Target, the FlgN protein from Bacillota: MSARSIIEYMKRQDELHQQLIEAGKDKRQAILDNDVERLTAVMTKENRLLKQVAETEALRQGAADDFLREKGIRSQLQLTVTEMTRLVFNPEEKTELQDVQQQLMDRLIELKELNAINRELIEQSLAFIDYSLNLLVSRPEDDLLYQHPKHQNPAGKGRSMFDTRA

Starting binder, a nanobody numbered sequentially along its chain: QVQLVESGGGLVQPGGSLRLSCAASGFTFSDYVMNWYRQVPGQGLEWVTSIFTDGSISYADSVKGRFTVSRDNPKSTVSLQMNSLKPEDTGVYYCMAALAREPPIKHWGQGTQVTVSS

The predicted pose of the binder on its target:
């Protein structure tokens, strides 16, 4: 298995993670704007990108394992990339591999931070919605409109919400 | 009984064209990333191209602009159109199907010979 082939898989992973970061920024803005349609669209894009990442990782891992096995090395996933770099003697390929590995690590750090921010923003939005619903349910003119019930209390279509048979 | 059968190899002059085909059976073709690899004399196995389950494609730099991969999921086939062939494209071309799971599943064909010579 050639080192060039593995470098090209890693460059694709880097590109896909760039797109995940951009999608995460779009996701943050959709959450801030309460734009459910935009949020749904970006989550669909994220799922497609994550599938491509998983497929590319399977190809990269298989190629890396074959490369190292040809050199007589058994390795774990993390060790695989590091050990492969030590066994690449072409200076240009070695530099390319080290550079894309560092770029991908930096993108993973950025993506992790962005996902944490988006999770926090979603949780705050859900807490706000729940608080607002409790205020609406407590208002006198709305008492008949919606029942909630831990039992079966779905009026204002609330009761029909728990009684959704056809 | 997973099976991948390559065809379409042969002898061609430099600058010529060939079309390789790979017929697959024994697995759900649309779930697999389809790949072409080549064994070049004196070198290790070299990745040529991948066509992913969503139809996106990656090419090795050495073949970009000259090779085109396509898949036909209803017929369970993947094809490689090779144009502007060079002597360095000579080798045994293998079809490979990969399923992204833990651990990854890979299925290999038996290969077809491509020879580019005057």
């Amino acid at each position: 298995m050639s080192a060039r082939s593995i470098i090209e898989y890693m460059k694709r992973q880097d590109e896909l993670h760039q797109q995940l970061i951009e999608a995460g920024k779009d996701k943050r803005q959709a959450i801030l704007d309460n734009d459910v349609e935009r949020l749904t669209a970006v989550m669909t894009k994220e799922n497609r990108l994550l599938k491509q990442v998983a497929e590319t990782e399977a190809l990269r891992q298989g190629a890396a394992d074959d490369f190292l096995r040809e050199k007589g090395i058994r390795s774990q996933l993390q060790l695989t990339v590091t050990e492969m770099t030590r066994l690449v003697f072409n200076p240009e390929e070695k530099t390319e591999l080290q550079d894309v590995q560092q770029q991908l690590m930096d993108r993973l750090i950025e993506l992790k931070e962005l996902n944490a921010i988006n999770r926090e923003l979603i949780e705050q939005s859900l807490a706000f919605i729940d608080y607002s619903l409790n205020l609406l349910v407590s208002r006198p003119e709305d008492d008949l409109l919606y029942q909630h019930p831990k039992h079966q209390n779905p009026a204002g279509k609330g009761r029909s919400m728990f009684d959704t048979r056809a | 009984q997973v099976q991948l059968v390559e065809s379409g190899g042969g002898l061609v002059q430099p600058g010529g064209s060939l079309r390789l085909s790979c017929a697959a059976s024994g697995f759900t073709f649309s779930d697999y990333v389809m790949n072409w690899y080549r064994q070049v004399p004196g070198q290790g196995l070299e990745w040529v191209t991948s066509i992913f389950t969503d139809g996106s494609i990656s090419y090795a730099d050495s073949v970009k602009g000259r090779f085109t991969v396509s898949r036909d999921n209803p017929k369970s086939t993947v094809s490689l159109q090779m144009n502007s062939l060079k002597p360095e494209d000579t080798g045994v071309y293998y079809c490979m199907a990969a399923l992204a799971r833990e651990p990854p599943i890979k299925h290999w064909g038996q290969g077809t010979q491509v020879t580019v010579s005057s």

All structures and changes in binding reported here were predicted, not measured.

## Variant 1: N35->S + F52->L

Binder N35 only grazed target L59, while binder F52, in CDR2, lay against target R12, E55 and L59. In silico, the affinity of the N35->S + F52->L variant declined sharply relative to the starting design, which remained the parent sequence. No reliable binding pose emerged. Leucine may have covered the target's helical surface less fully than the aromatic ring, although its effect could not be separated from that of S35.

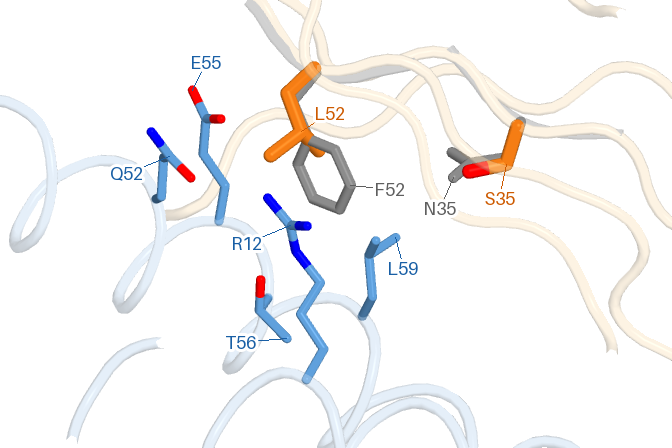
Binder edits N35->S + F52->L overlaid on the parent pose, with old side chains gray, new ones orange, and target R12, Q52, E55, T56 and L59 blue. The close-ups each come from a single predicted structure, whose polar contacts are dashed; some don't hold up in repeat predictions, and the text doesn't count them.

## Variant 2: V33->A + D54->S

Binder V33, in CDR1, rested on target E55, and binder D54 packed against and hydrogen-bonded to target Q52. Modeling suggested that V33->A + D54->S greatly loosened binding versus the parent sequence. The variant could not be placed on the target with confidence. Both edits shortened a contacting side chain, which plausibly left the loops less well supported.

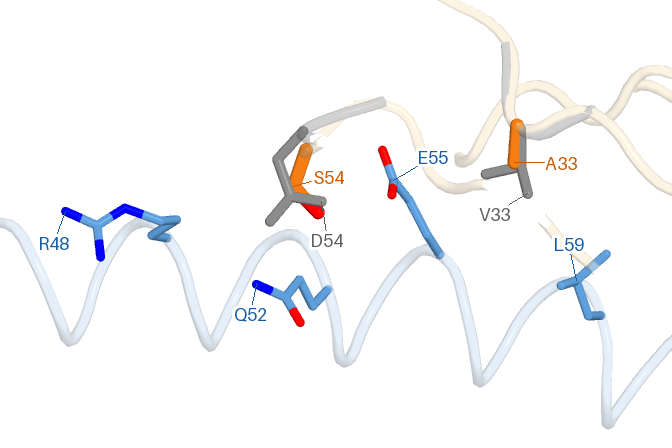
Binder edits V33->A + D54->S overlaid on the parent pose, near target R48, Q52, E55 and L59.

## Variant 3: D54->E + A100->P

Binder D54 engaged target Q52, and binder A100, in CDR3, sat against target E55. With D54->E + A100->P, the predicted complex seemed far more loosely bound than that of the parent sequence. Its geometry was too uncertain to assign contacts. The longer acid may have approached the negative charge of target E55, or proline may have distorted CDR3.

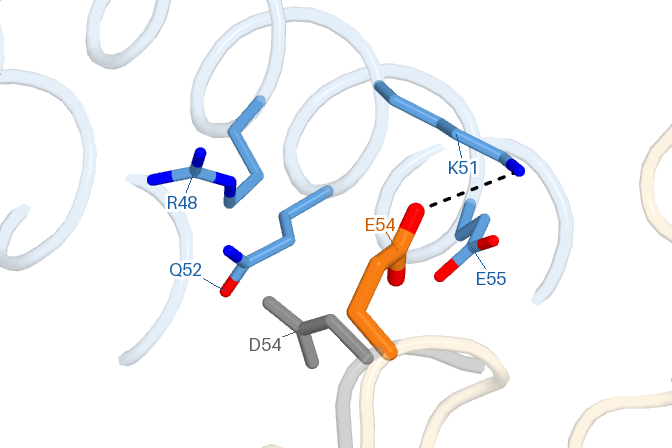
Binder edit D54->E with target R48, K51, Q52 and E55.

## Variant 4: S58->D + Y59->P

Binder S58 hydrogen-bonded to target R12, while binder Y59 made only marginal contact with target E8. The predicted binding outcome for S58->D + Y59->P, compared with the parent sequence, was a large loss. No dependable pose was obtained. Aspartate could in principle pair with target R12, but it would also sit near the acidic E8. Proline, lacking a backbone NH, may have disrupted the binder's strand.

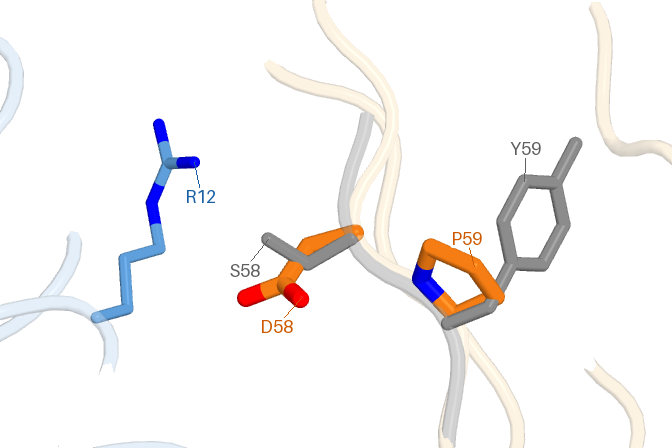
Binder edits S58->D + Y59->P overlaid on the parent pose, beside target R12.

## Variant 5: S58->H + K106->Y

Binder S58 bonded to target R12, and binder K106, in CDR3, formed a salt bridge with target D66. Introduced into the parent sequence, S58->H + K106->Y gave a computed affinity that was severely compromised. The binding geometry was unresolved. Neutral tyrosine could not preserve the salt bridge, a likely cost, though histidine may also have fitted poorly.

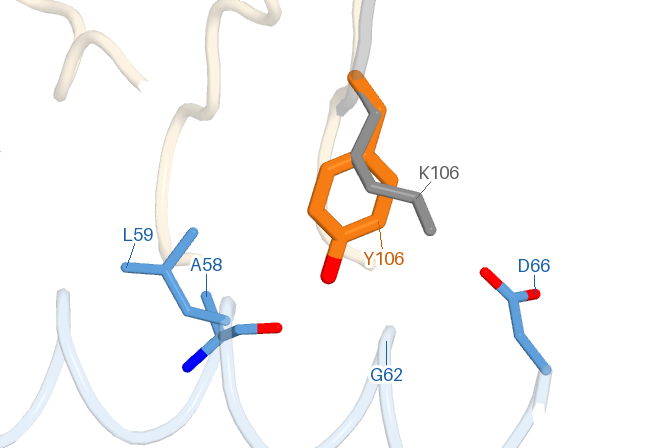
Binder edit K106->Y overlaid on the parent pose, near target A58, L59, G62 and D66.

## Variant 6: S58->L + L99->F

Binder S58 made its hydrogen bond to target R12, whereas binder L99, in CDR3, had no persistent target contact. In silico, the affinity of the S58->L + L99->F variant improved over the parent sequence, and both edits were carried forward.

Binder L58 packed against target E8, Y9 and R12, while F99 found no steady partner. Target Y9 gained a hydrogen bond from binder S50 and packing from F52, but lost its bond to Y37 and its packing with W47. Binder W47 also reached target R4, and Y37 left target M1. Leucine probably suited the nonpolar surface of the target's Y9 ring and R12 stalk, although an indirect contribution from F99 was not excluded.

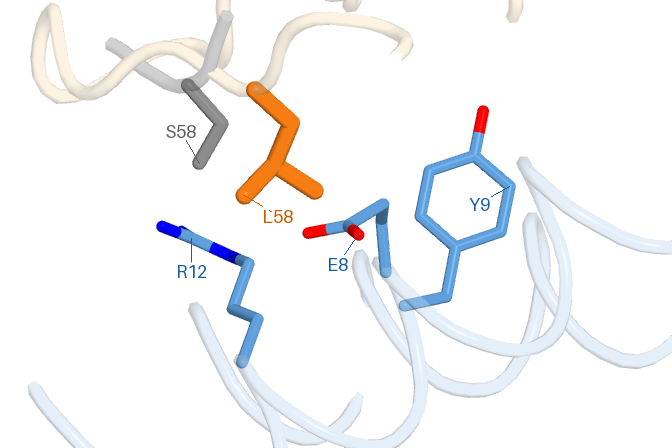
Binder edit S58->L with target E8, Y9 and R12.

## Variant 7: R101->G + K106->R

Binder R101 just brushed target A58, and binder K106 paired with target D66. The modeled complex suggested that R101->G + K106->R tightened binding versus the parent sequence, and this variant became the new parent.

Binder R106 kept the salt bridge and added packing on target G62, while G101 made no lasting contact. Elsewhere, binder W47 gained a hydrogen bond to target Y9, and binder D61 no longer lay near the like-charged target E96. Arginine's flat guanidinium group may have suited the helix surface exposed at glycine, but the two edits were not tested apart.

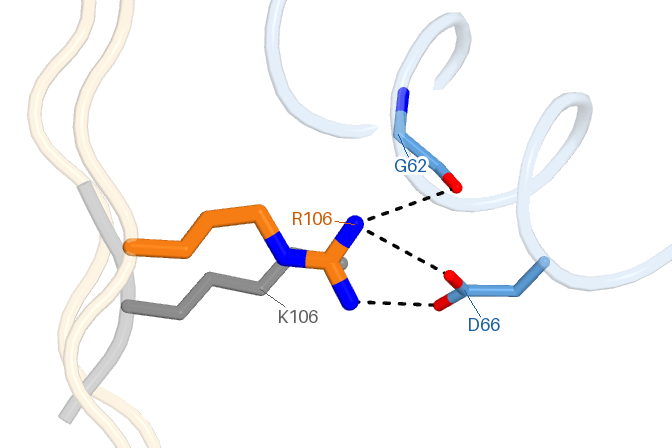
Binder edit K106->R with target G62 and D66.

## Variant 8: V33->I + F52->Y

Binder V33 touched target E55 and L59, and binder F52 nestled among target Y9, R12, T56 and L59. With V33->I + F52->Y, the modeled complex seemed much more loosely bound than that of the parent sequence.

Binder I33 kept the same partners. Y52 lay against target E55, T56 and L59 and hydrogen-bonded to T56, but no longer contacted Y9 or R12. Binder D54 replaced T53 in bonding to target Q52, and binder Y37 returned to target M1 and Y9. Accommodating the hydroxyl may have drawn the ring away from the target's N-terminal helix, though isoleucine's extra bulk could also have mattered.

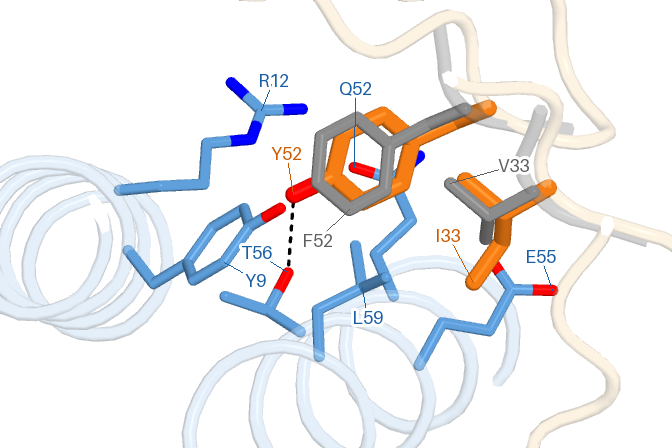
Binder edits V33->I + F52->Y with target Y9, R12, E55, T56 and L59.

## Variant 9: S56->I + Y59->D

Binder S56 hydrogen-bonded to target R12, while binder Y59 had no regular partner on the target. The computed binding outcome for S56->I + Y59->D, relative to the parent sequence, was a heavy loss.

Binder I56 only skimmed target R12 and Q52, and D59 made no stable contact. Target Y9 lost binder S50 and L58 while gaining a bond from Y37. Removal of the hydroxyl that engaged target R12 was a plausible cause, and the new charge at binder position 59 may also have unsettled CDR2.

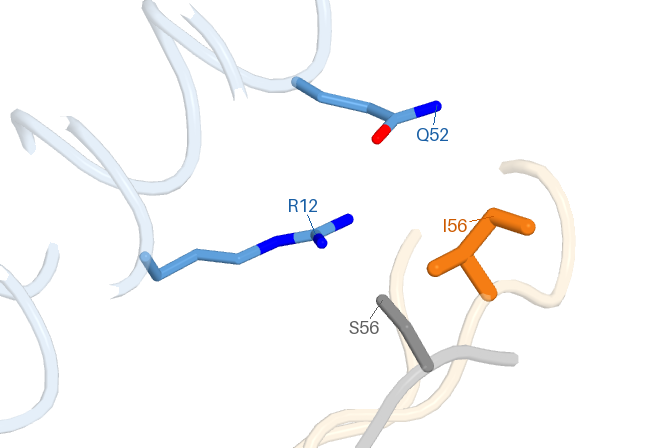
Binder edit S56->I with target R12 and Q52.

## Variant 10: V33->E + L58->K

Binder V33 lay against target E55 and L59, and binder L58 against target Y9 and R12. Placed in the parent sequence, V33->E + L58->K gave a predicted affinity that was badly compromised. No trustworthy pose was found. Each edit put a charge beside a like one, glutamate near target E55 and lysine near target R12, so repulsion was a likely explanation.

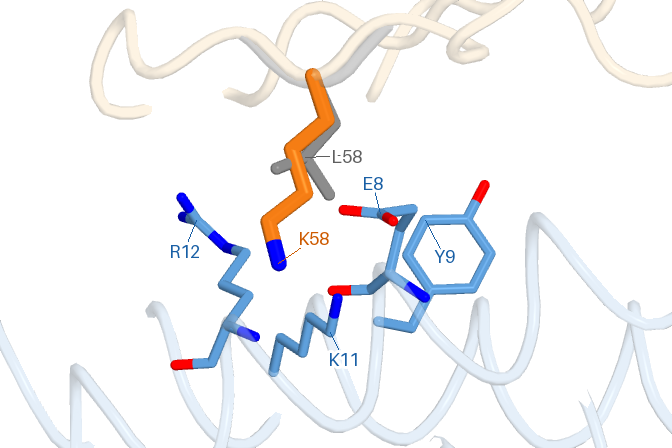
Binder edit L58->K overlaid on the parent pose, near target E8, Y9, K11 and R12.

## Variant 11: D31->N + E102->R

Binder D31, in CDR1, scarcely reached target E55, and binder E102, in CDR3, had no sustained contact. In silico, the affinity of the D31->N + E102->R variant improved over the parent sequence, and both edits were retained.

Neither new residue contacted the target consistently, although binder T53 gained a backbone hydrogen bond with target E55. Direct contacts thus explained little. Removing two acids and adding a base may have made the binder more compatible with the acidic residues at this site.

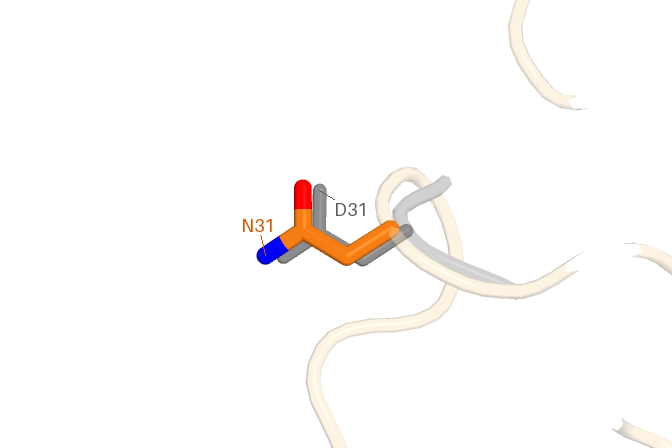
Binder edit D31->N, with no target residue close enough to be drawn.

## Variant 12: F52->Y + D54->E

Binder F52 contacted target Y9, R12, E55, T56 and L59, and binder D54 leaned on target Q52. The modeled complex suggested that F52->Y + D54->E greatly loosened binding versus the parent sequence.

Binder Y52 again bonded to target T56, but packed only against Q52 and E55. Binder E54 reached target R48 and bonded to Q52, while coming close to the like-charged E55. Binder Y37 and S56 gained hydrogen bonds, but T53 lost some and L58 left target Y9. Both tyrosine variants lost ring contact with target Y9 and R12, suggesting a shared cause, here perhaps compounded by repulsion.

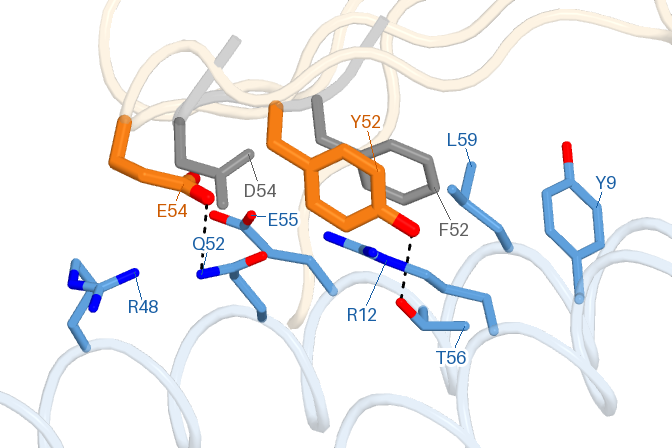
Binder edits F52->Y + D54->E with target Y9, R12, R48, Q52, E55 and T56.

## Variant 13: V33->A + R106->F

Binder V33 rested on target E55 and L59. Binder R106 covered target G62 and paired with D66, close to the like-charged R69. With V33->A + R106->F, the predicted complex seemed far more loosely bound than that of the parent sequence.

The pose shifted: binder A33 had no steady contact, and F106 settled on target E55 and L59. Losing the salt bridge and the valine packing together probably let the binder slip out of register.

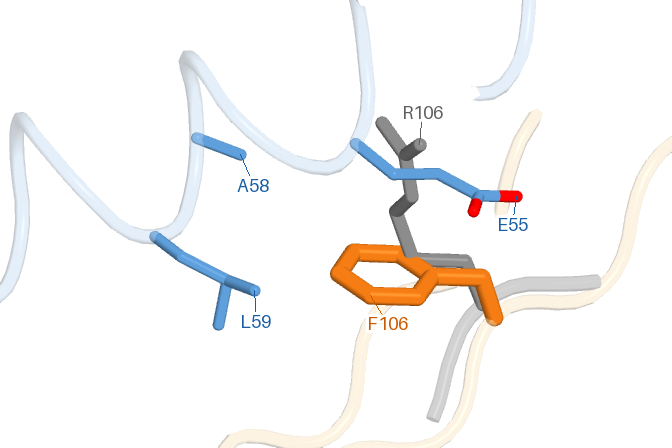
Binder edit R106->F, with the parent binder overlaid on the variant's pose, near target E55, A58 and L59.

## Variant 14: L58->S + R102->E

Binder L58 packed against target Y9 and R12, while binder R102 had no consistent partner. The predicted binding outcome for L58->S + R102->E, which restored two starting residues, was a large loss against the parent sequence.

Binder S58 hardly reached target R12, and E102 had no steady partner either. Target Y9 exchanged binder S50 and F52 for Y37 and W47, largely reversing the rearrangement in variant 6. This supported a role for leucine in seating CDR2, although the restored negative charge may have contributed.

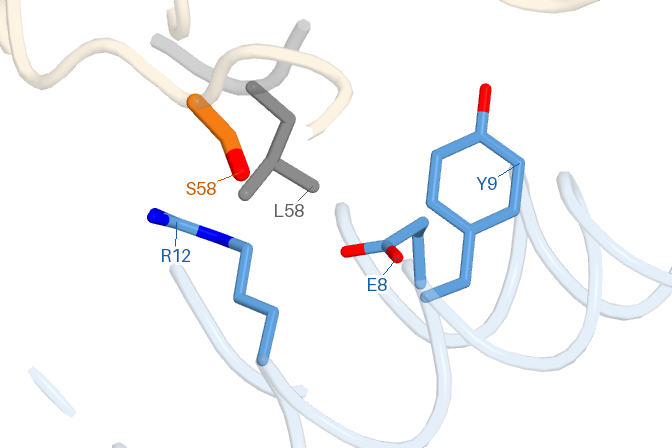
Binder edit L58->S with target E8, Y9 and R12.

## Variant 15: S50->I + S56->Q

Binder S50 and S56 hydrogen-bonded to target Y9 and R12, respectively. Introduced into the parent sequence, S50->I + S56->Q gave a computed affinity that was severely compromised. The variant adopted no well-defined pose. Isoleucine's side chain could not hydrogen-bond, and both replacements may have been too large for spaces that accommodated serine.

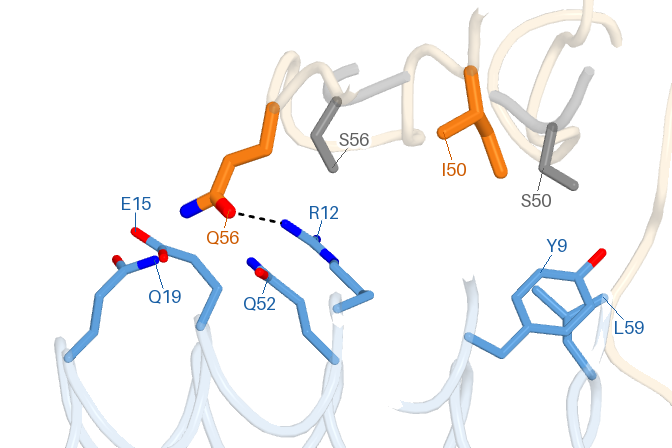
Binder edits S50->I + S56->Q with target Y9, R12, E15, Q19, Q52 and L59.

## Final design and target preferences

The best design was variant 11, which carried D31->N + S58->L + L99->F + R101->G + E102->R + K106->R. It was predicted to bind far better than the starting design, with a confidently modeled interface.

Final sequence: QVQLVESGGGLVQPGGSLRLSCAASGFTFSNYVMNWYRQVPGQGLEWVTSIFTDGSILYADSVKGRFTVSRDNPKSTVSLQMNSLKPEDTGVYYCMAAFAGRPPIRHWGQGTQVTVSS

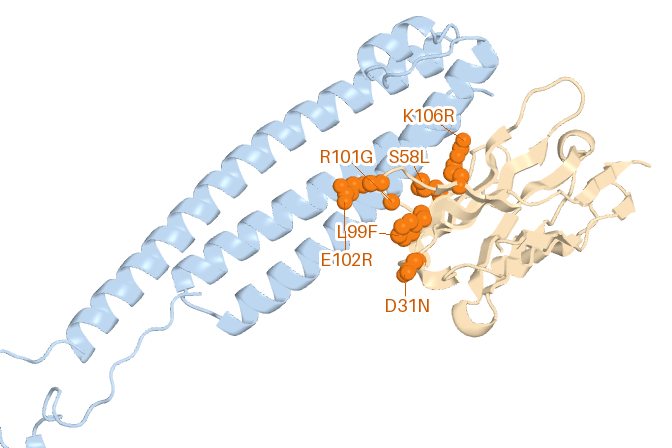
The whole final complex, with the target pale blue, the binder pale orange and side chains that differ from the start as orange spheres.

Because every edit was paired with another, preferences at single positions remained inferences. The predictions favored a CDR2 that spanned two target helices, with phenylalanine at binder position 52 between target Y9 and R12 on one side and E55, T56 and L59 on the other. They also favored leucine at binder position 58 against target Y9 and R12, and small hydroxyl side chains at 50 and 56 bonding to that same pair. A compact valine at binder position 33 covered target E55 and L59, and arginine at 106 paired with target D66. Binder W47, T53 and P104 also supported the interface but were never varied, while D54 and A100 added packing at target Q52 and E55, respectively.

Fewer acidic residues in CDR1 and CDR3 accompanied better predicted binding. The predictions disfavored variants that placed like charges beside target R12 or E55, removed the positive charge facing target D66, enlarged binder S50 or S56, resized V33 or D54, introduced proline at 59 or 100, or replaced F52, even with tyrosine.